Researcher: The target is a cupin domain-containing protein from Prochlorococcus: MQSTKQWDGNFLPHYPTSNAEITVLRITIPAGVNLPLHTHPVISAGVILQGTLQLTLQDGTTRLFNQGAALIETVNTVHTGKSLGPKDTVVLVFCAGSKHLPTTVQVKTQAL

The starting binder is an antibody Fv: VH: QVQLQESGPGLVKPSETLSLTCTVSGFSVSGYELHWVRQAPGKGLEWLGVIIAGEYSQYNTPFTSRLTISVDTSKNQFSLKLSSVTAADTAVYYCARATFYGFNHWGQGTLVTVSS VL: EIVLTQSPDFQSVTPKEKVTITCRASQSVGTNLHWYQQKPDQSPKLLIKHASSLESGIPSRFSGSGSGTDFTLTINSLEAEDAATYYCQQLYNSPPTFGQGTKLEIK

The predicted pose of the binder on its target:
């Protein structure tokens, strides 16, 4: 996969200009579980190693990513993920960010 | 604007198949999380199942052998079929669209009576 | 399956009173708990999303609180039009489940 666009169709922001930090995550989401509402302050891309991941935007727009699918995550956009059954979802994620920026920020419901 | 509307026969005979259609406008059936919920007279809300992005279906456990939810992208509709109905399936049937904030858009509901 | 238990099942209330309805989950749902109002012969209407966030167009006399397993819907200064059945719903884990409902009637 090669793209300048996030899975929501919007363009990626610029790469960080200083204090580069790469984070690699292996995330397991139990089947049927919805993740908390969150944003990513860093650019990230992932591959679904197992299961199916549903990603949903604030307006309800929904995409599915099956095993073997690659995706480019949204940056600073509120969304959530759901692990569809029957298998747990396992995602390998590569984050291109900056030191002192978290890879994920939970969104408080009062700010919505 | 987002709208959902249920349609189908209001009377179904026991042992036959209940078939309902939800016609939607303001969005594509293949891009959203779409649910069926029912409510027996005087009772609470019962989740039946979902179709997600027009591709993935999940059904509530008691209904896995009798329920099918499907889409027709060309008509922008999604449908419910419930086979082998009994009087216990008499209910108001709702279609709904979900966001991660809950089910924020509902159809008006349609009563289906299962009777000889 | 996550069971939601509401309390009370039924309450007869006087206008302008404060009303509190509770919802208890059989396991933690974080803040993925939503409240609906259903008036007679109408479809459910989303009131409160994610435990505490008021849906657009809903009067400010409605509020929600809680996280984990214990949640509360509050109506400050009840109006006659608030006579309805109220449901909590969790969307934390599949399948989605609803509470059994709380019916409010005007005295």
């Amino acid at each position: 996969m090669q793209s300048t666009k996030q899975w929501d169709g919007n363009f990626l922001p610029h790469y960080p200009t200083s204090n580069a930090e790469i984070t690699v995550l292996r995330i397991t989401i139990p089947a049927g579980v919805n993740l908390p509402l969150h944003t990513h302050p860093v650019i990230s891309a992932g591959v679904i190693l197992q299961g199916t991941l549903q990603l949903t935007l604030q307006d309800g727009t929904t995409r599915l990513f099956n095993q073997g699918a690659a995706l480019i995550e949204t940056v600073n956009t509120v969304h959530t993920g759901k692990s569809l059954g029957p298998k747990d979802t396992v995602v390998l994620v590569f984050c291109a960010g900056s030191k002192h920026l978290p890879t994920t920020v939970q969104v408080k419901t009062q700010a919505l | 604007q987002v709208q959902l509307q249920e349609s189908g026969p209001g009377l179904v005979k026991p042992s036959e198949t209940l078939s309902l259609t939800c016609t939607v406008s303001g969005f594509s059936v293949s891009g959203y999380e779409l649910h069926w919920v029912r409510q027996a007279p005087g009772k609470g809300l019962e989740w039946l199942g979902v179709i997600i992005a027009g591709e993935y279906s999940q059904y509530n456990t008691p209904f896995t052998s009798r329920l099918t939810i499907s889409v027709d992208t060309s008509k922008n509709q999604f449908s419910l079929k419930l086979s082998s109905v009994t009087a216990a399936d008499t209910a108001v049937y709702y279609c709904a669209r979900a966001t991660f904030y809950g089910f924020n858009h509902w159809g008006q509901g349609t009563l289906v009576t299962v009777s000889s | 399956e996550i069971v939601l238990t509401q309390s009370p099942d039924f309450q007869s209330v006087t206008p302008k009173e404060k009303v509190t309805i509770t919802c208890r989950a059989s396991q933690s749902v974080g803040t993925n708990l939503h409240w609906y109002q259903q008036k007679p012969d109408q479809s459910p209407k989303l009131l409160i999303k994610h435990a505490s966030s008021l849906e657009s167009g809903i009067p400010s006399r409605f509020s929600g609180s809680g996280s984990g397993t214990d949640f509360t819907l509050t109506i400050n200064s009840l109006e006659a039009e608030d006579a309805a059945t109220y449901y909590c719903q969790q969307l934390y884990n599949s399948p989605p489940t609803f509470g059994q409902g709380t019916k409010l009637e005007i005295k």

How does it sit?

Modeller: All structures and binding outcomes here are computed, not measured. Numbering is sequential along each chain; H: and L: mark the binder's heavy and light chains, and target residues have no prefix.

The heavy loops cover the strands spanning Gln54 to Leu64 and reach Leu37, Thr80 and Leu84. The third light loop makes backbone hydrogen bonds to Gly32 and Asn34, while the second meets Leu37 and Thr109.

Researcher: H:Gly31 shares a backbone hydrogen bond with Thr62. Is the mutant with lysine in its place a poorer binder?

Modeller: No, it is predicted to bind better and becomes the parent, the design we build on. The backbone bond is unchanged, so the contacts do not explain the gain. Replacing flexible glycine may steady the loop.

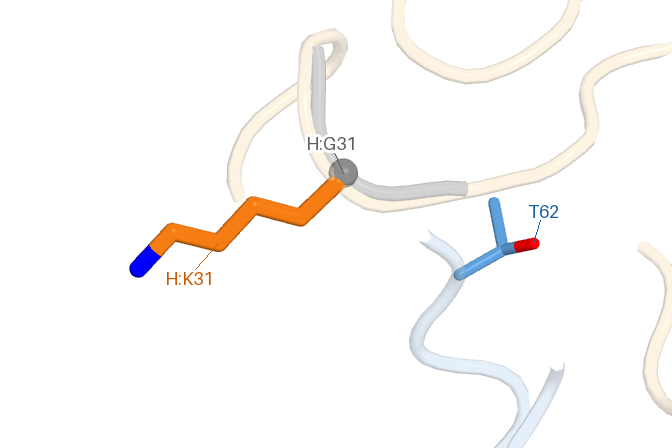
Lysine in place of H:Gly31 beside Thr62, with the old residue gray, the new orange and the target blue. In every panel, a dashed line is a polar contact in that particular model; a bond that most other predictions lack is treated as absent in the text.

Researcher: H:Ile52, in the second heavy loop, rests against Gln54, Leu64 and Leu84. With valine there and glutamine in place of H:Lys31, should we expect improvement?

Modeller: No, expect a decline, so the parent stays. Glutamine keeps the Thr62 bond, but the shorter valine no longer reaches Leu84. That lost hydrophobic contact may matter, though either substitution could be responsible.

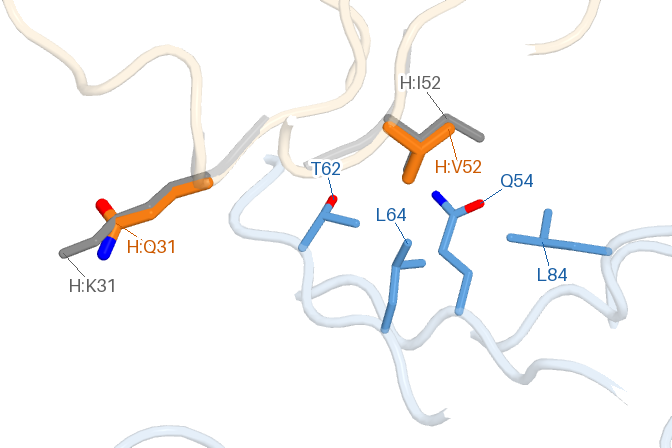
Valine in place of H:Ile52 and glutamine in place of H:Lys31, with Gln54, Thr62, Leu64 and Leu84.

Researcher: Does leucine alone in place of H:Ile52 make the binder stick better?

Modeller: No, predicted binding is far worse. Leucine meets the same three residues, and H:Tyr56 even gains contact with Leu64, so no missing contact accounts for it. The site may prefer isoleucine's shape, which branches nearer the backbone.

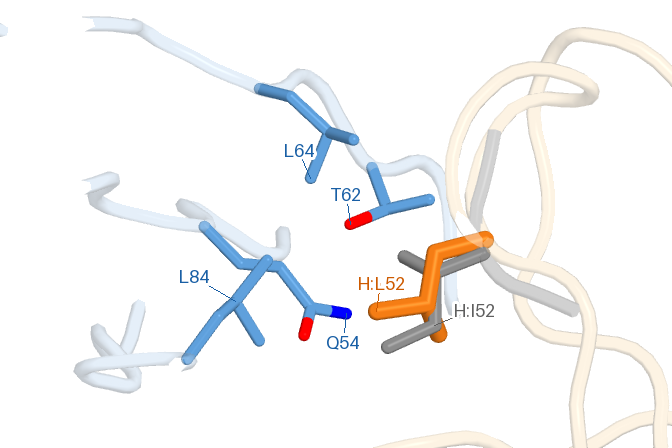
Leucine in place of H:Ile52, with Gln54, Thr62, Leu64 and Leu84.

Researcher: H:Phe100, in the third heavy loop, touches Leu37, Thr56, Leu57, Gln58, His79 and Thr80. Is the mutant with proline in its place a poorer binder?

Modeller: No, it is modelled as a better binder and becomes the parent. Proline keeps all those partners except His79, and H:Thr99 gains Asp59, although L:His50 loses Thr109 and L:Tyr92 loses a backbone bond to Asn34. Proline restricts the backbone, which may hold the loop in a suitable shape.

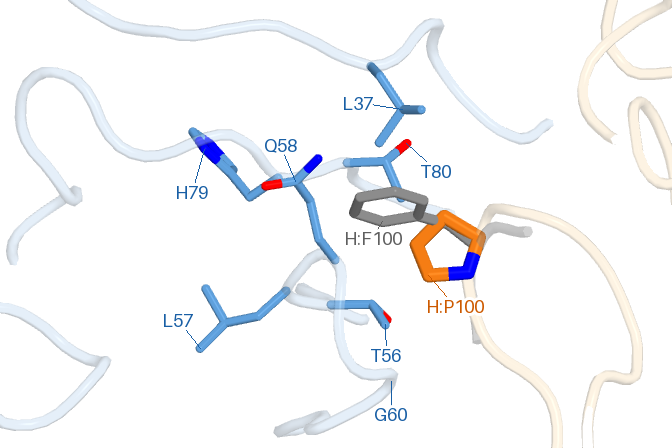
Proline in place of H:Phe100, with Leu37, Thr56, Leu57, Gln58, His79 and Thr80.

Researcher: H:Glu55 lies against Leu64, while L:Ser94 hydrogen-bonds to Lys82 and the Gly32 backbone. With leucine in place of H:Glu55 and threonine in place of L:Ser94, should we expect improvement?

Modeller: No, expect a large decline. Leucine only grazes Leu64, and threonine adds a bond to Gly32 but loses Lys82. H:Ala53 also loses Leu64, and H:Thr99 loses Asp59. Several loops seem disturbed, and neither substitution can be singled out.

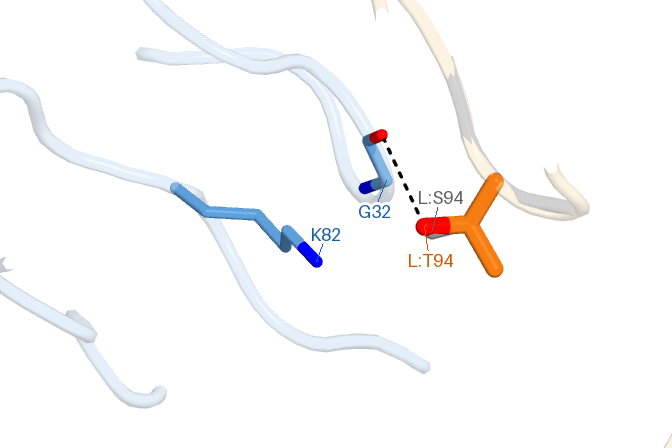
Threonine in place of L:Ser94, with Gly32 and Lys82.

Researcher: The parent's H:Pro100 touches Leu37, Thr56, Leu57, Gln58 and Thr80. Does threonine in its place help binding?

Modeller: No, computed binding is worse, so proline stays. Threonine loses Leu57 and Gln58; H:Thr99 loses Asp59 and H:Tyr101 loses Leu112, though L:His50 regains Thr109. A more polar, less constrained residue may seat this loop less well.

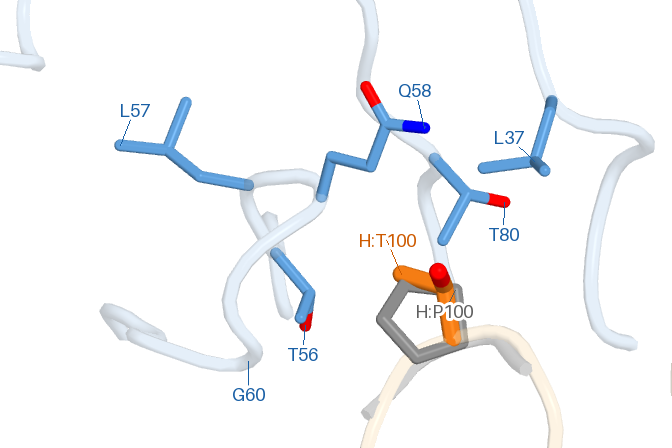
Threonine in place of H:Pro100, with Leu37, Thr56, Leu57, Gln58 and Thr80.

Researcher: Neighbouring H:Tyr101 contacts Leu37 and Leu112 and hydrogen-bonds to Gln58. Is the mutant with methionine in its place a poorer binder?

Modeller: No, it is predicted to be equivalent, and the parent stays. Methionine keeps both leucines and gives up Gln58, suggesting that hydrophobic contact matters more here than the hydrogen bond.

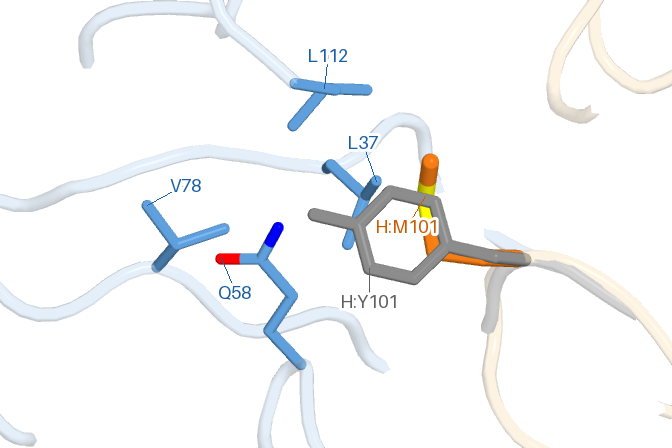
Methionine in place of H:Tyr101, with Leu37, Gln58, Val78 and Leu112.

Researcher: H:Tyr32 covers Gly60 and Thr61, while H:Tyr56 touches Leu84 and bonds to the Gly85 backbone. With phenylalanine in place of both, should we expect improvement?

Modeller: No, expect no meaningful change, so both tyrosines stay. The rings keep their contacts and the Gly85 bond disappears, which suggests the hydroxyls add little.

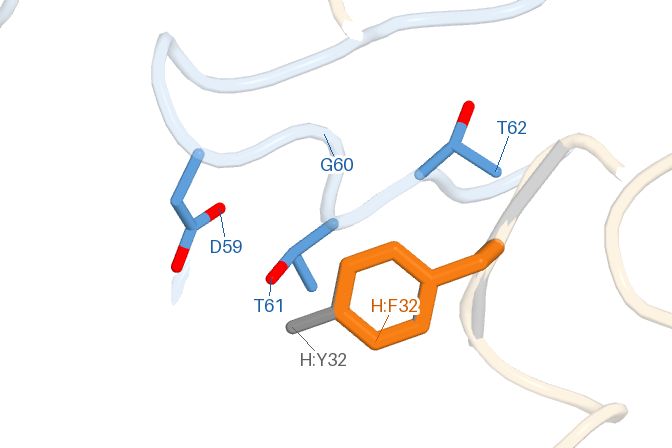
Phenylalanine in place of H:Tyr32, with Asp59, Gly60, Thr61 and Thr62.

Researcher: H:Ala98, in the third heavy loop, just brushes Gly60. Does glutamine in its place make the binder stick better?

Modeller: No, predicted binding stays roughly level, and alanine remains. Glutamine also hardly reaches Gly60, probably because this position is peripheral. A salt bridge appears between H:Glu33 and Lys82 without evident benefit.

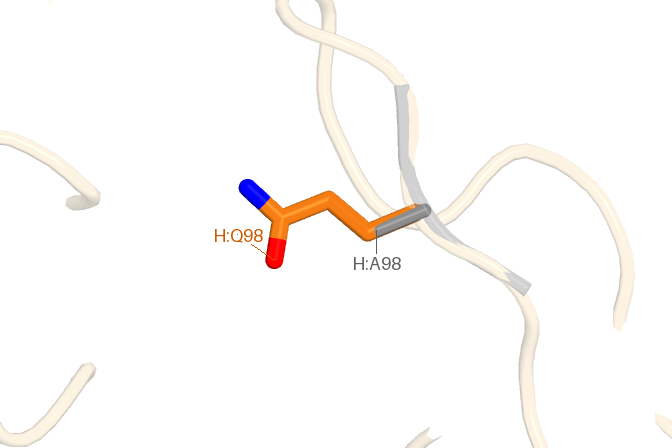
Glutamine in place of H:Ala98, with no target residue close enough to draw.

Researcher: L:Tyr92 leans on Val33 and pairs with the Asn34 backbone. Is the mutant with phenylalanine in its place a poorer binder?

Modeller: No, it is modelled as equivalent, and the parent stays. Both interactions persist, presumably because neither needs the hydroxyl.

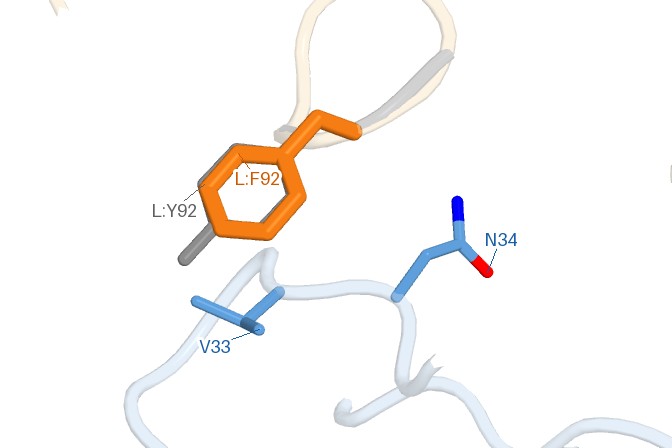
Phenylalanine in place of L:Tyr92, with Val33 and Asn34.

Researcher: L:Asn93 skims Ala31, Gly32 and Val33, while H:Pro100 occupies the patch around Leu37 and Thr56. With leucine in place of L:Asn93 and valine in place of H:Pro100, should we expect improvement?

Modeller: No, expect little change, and neither is kept. Valine retains proline's partners except Leu57, while leucine settles against Gly32 and Val33. Both could be neutral, or a gain could offset a loss.

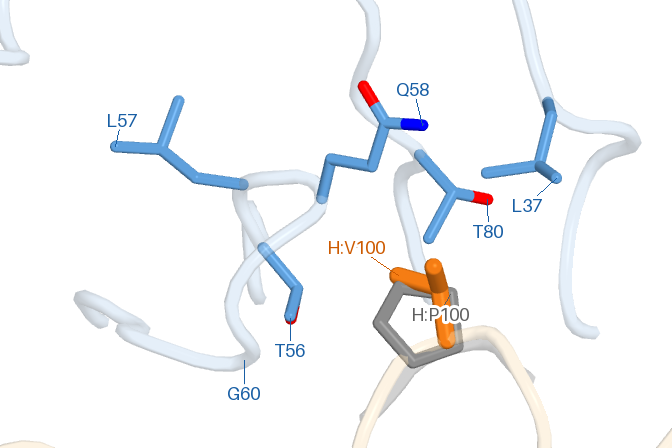
Valine in place of H:Pro100, with Leu37, Thr56, Leu57, Gln58 and Thr80.

Researcher: H:Glu33 hydrogen-bonds to Gln54. Does glycine in its place, with serine in place of the lightly touching L:Asn93, help binding?

Modeller: No, computed binding is far worse. Glycine loses the Gln54 bond and scarcely reaches Thr62, while serine stays marginal at Gly32 and Val33. Losing glutamate's bond and loosening the loop is a plausible cause, but the pair does not isolate it.

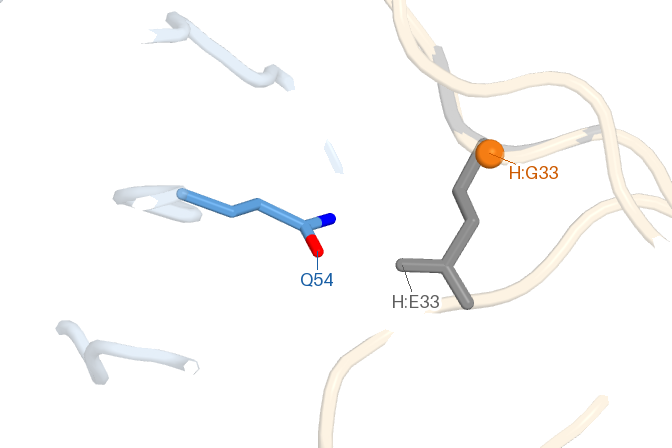
Glycine in place of H:Glu33, with Gln54.

Researcher: H:Tyr32 still covers Gly60 and Thr61. Is the mutant with glutamate in its place a poorer binder?

Modeller: No, it is predicted to be equivalent, and the parent stays. Glutamate makes only glancing contact with Gly60 and Thr62, but H:Arg97 gains a bond to the Asp59 backbone. That may compensate, or the ring may contribute little.

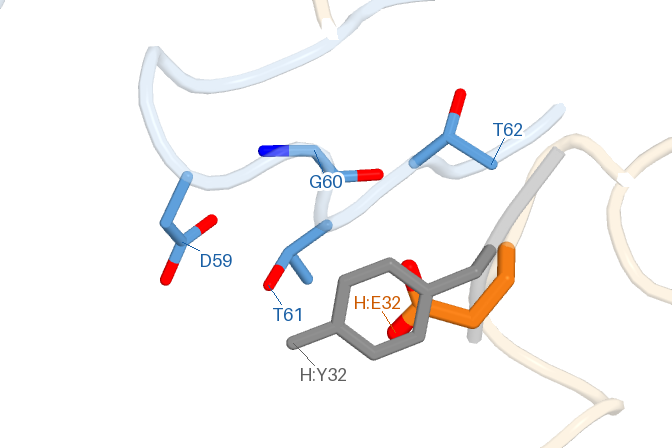
Glutamate in place of H:Tyr32, with Asp59, Gly60, Thr61 and Thr62.

Researcher: With histidine in place of that same H:Tyr32, and leucine in place of L:Asn93 at the edge of Gly32 and Val33, should we expect improvement?

Modeller: Yes, improvement is expected, and this becomes the parent. Histidine keeps Gly60 and Thr61, while leucine makes fuller contact with Gly32 and Val33. The added nonpolar contact may help, but leucine brings no net gain alongside H:Val100, so the credit belongs to the pair.

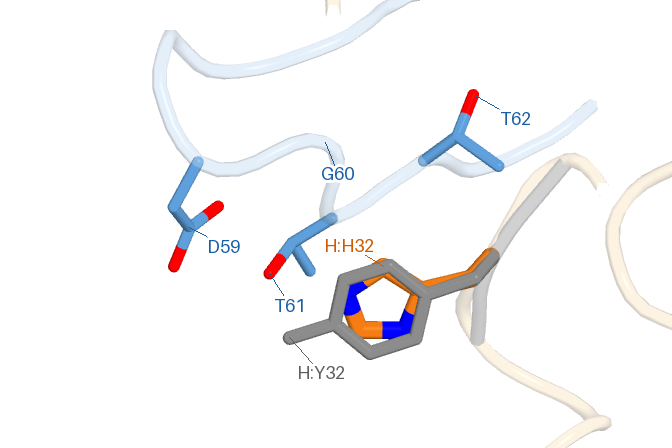
Histidine in place of H:Tyr32, with Asp59, Gly60, Thr61 and Thr62.

Researcher: In this parent, H:Arg97 hydrogen-bonds to the Asp59 backbone. Does lysine in its place make the binder stick better?

Modeller: No, modelled binding stays about the same, and arginine remains. Lysine keeps the bond, and H:His32 gains one to the Thr61 backbone. Either positively charged donor seems to serve.

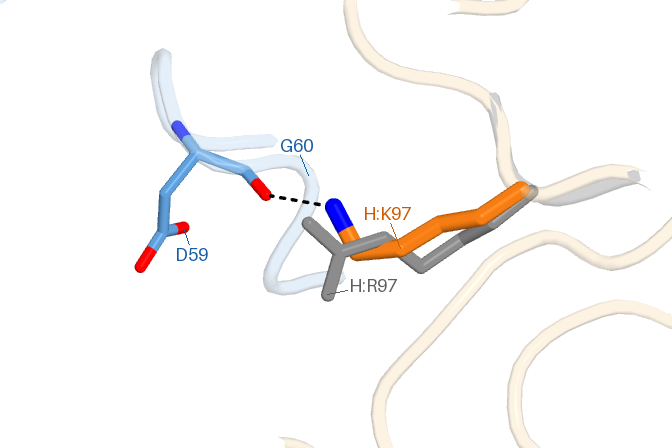
Lysine in place of H:Arg97, with Asp59 and Gly60.

Researcher: Which design comes out best overall?

Modeller: The one carrying H:Lys31, H:His32, H:Pro100 and L:Leu93. It is predicted to bind far better than the start, with a confidently modelled interface: VH: QVQLQESGPGLVKPSETLSLTCTVSGFSVSKHELHWVRQAPGKGLEWLGVIIAGEYSQYNTPFTSRLTISVDTSKNQFSLKLSSVTAADTAVYYCARATPYGFNHWGQGTLVTVSS VL: EIVLTQSPDFQSVTPKEKVTITCRASQSVGTNLHWYQQKPDQSPKLLIKHASSLESGIPSRFSGSGSGTDFTLTINSLEAEDAATYYCQQLYLSPPTFGQGTKLEIK

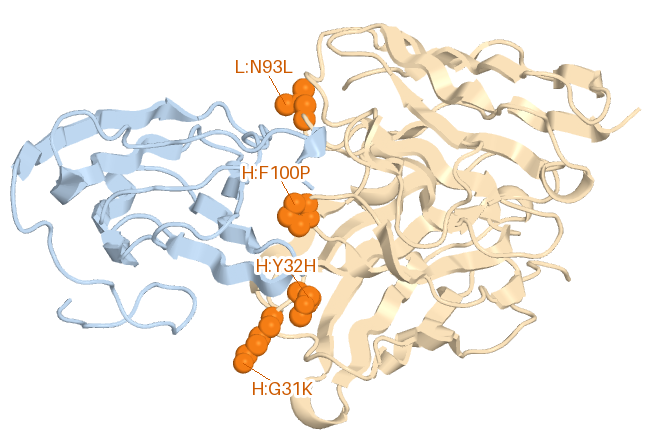
The final complex, with the target pale blue, the binder pale orange and side chains that differ from the start as orange spheres.

Researcher: What does this target want from a binder?

Modeller: Along the target's strands, the predictions favor isoleucine at H:52 against Leu64 and Leu84, compact, rigid proline at H:100, and lysine over glycine at H:31, where the backbone pairs with Thr62. They also favor histidine at H:32 together with leucine at L:93, in the light loop whose backbone bonds to Gly32 and Asn34. At H:101, either tyrosine or methionine covers Leu37 and Leu112, and the tyrosine hydroxyls examined appear dispensable.

The predictions argue against leucine at H:52 and threonine at H:100. They also support keeping H:Glu33 for its bond to Gln54, along with H:Glu55 and L:Ser94, although that evidence comes from paired substitutions. Overall, they seem to favor side-chain fit and steady loops over simply adding hydrogen bonds.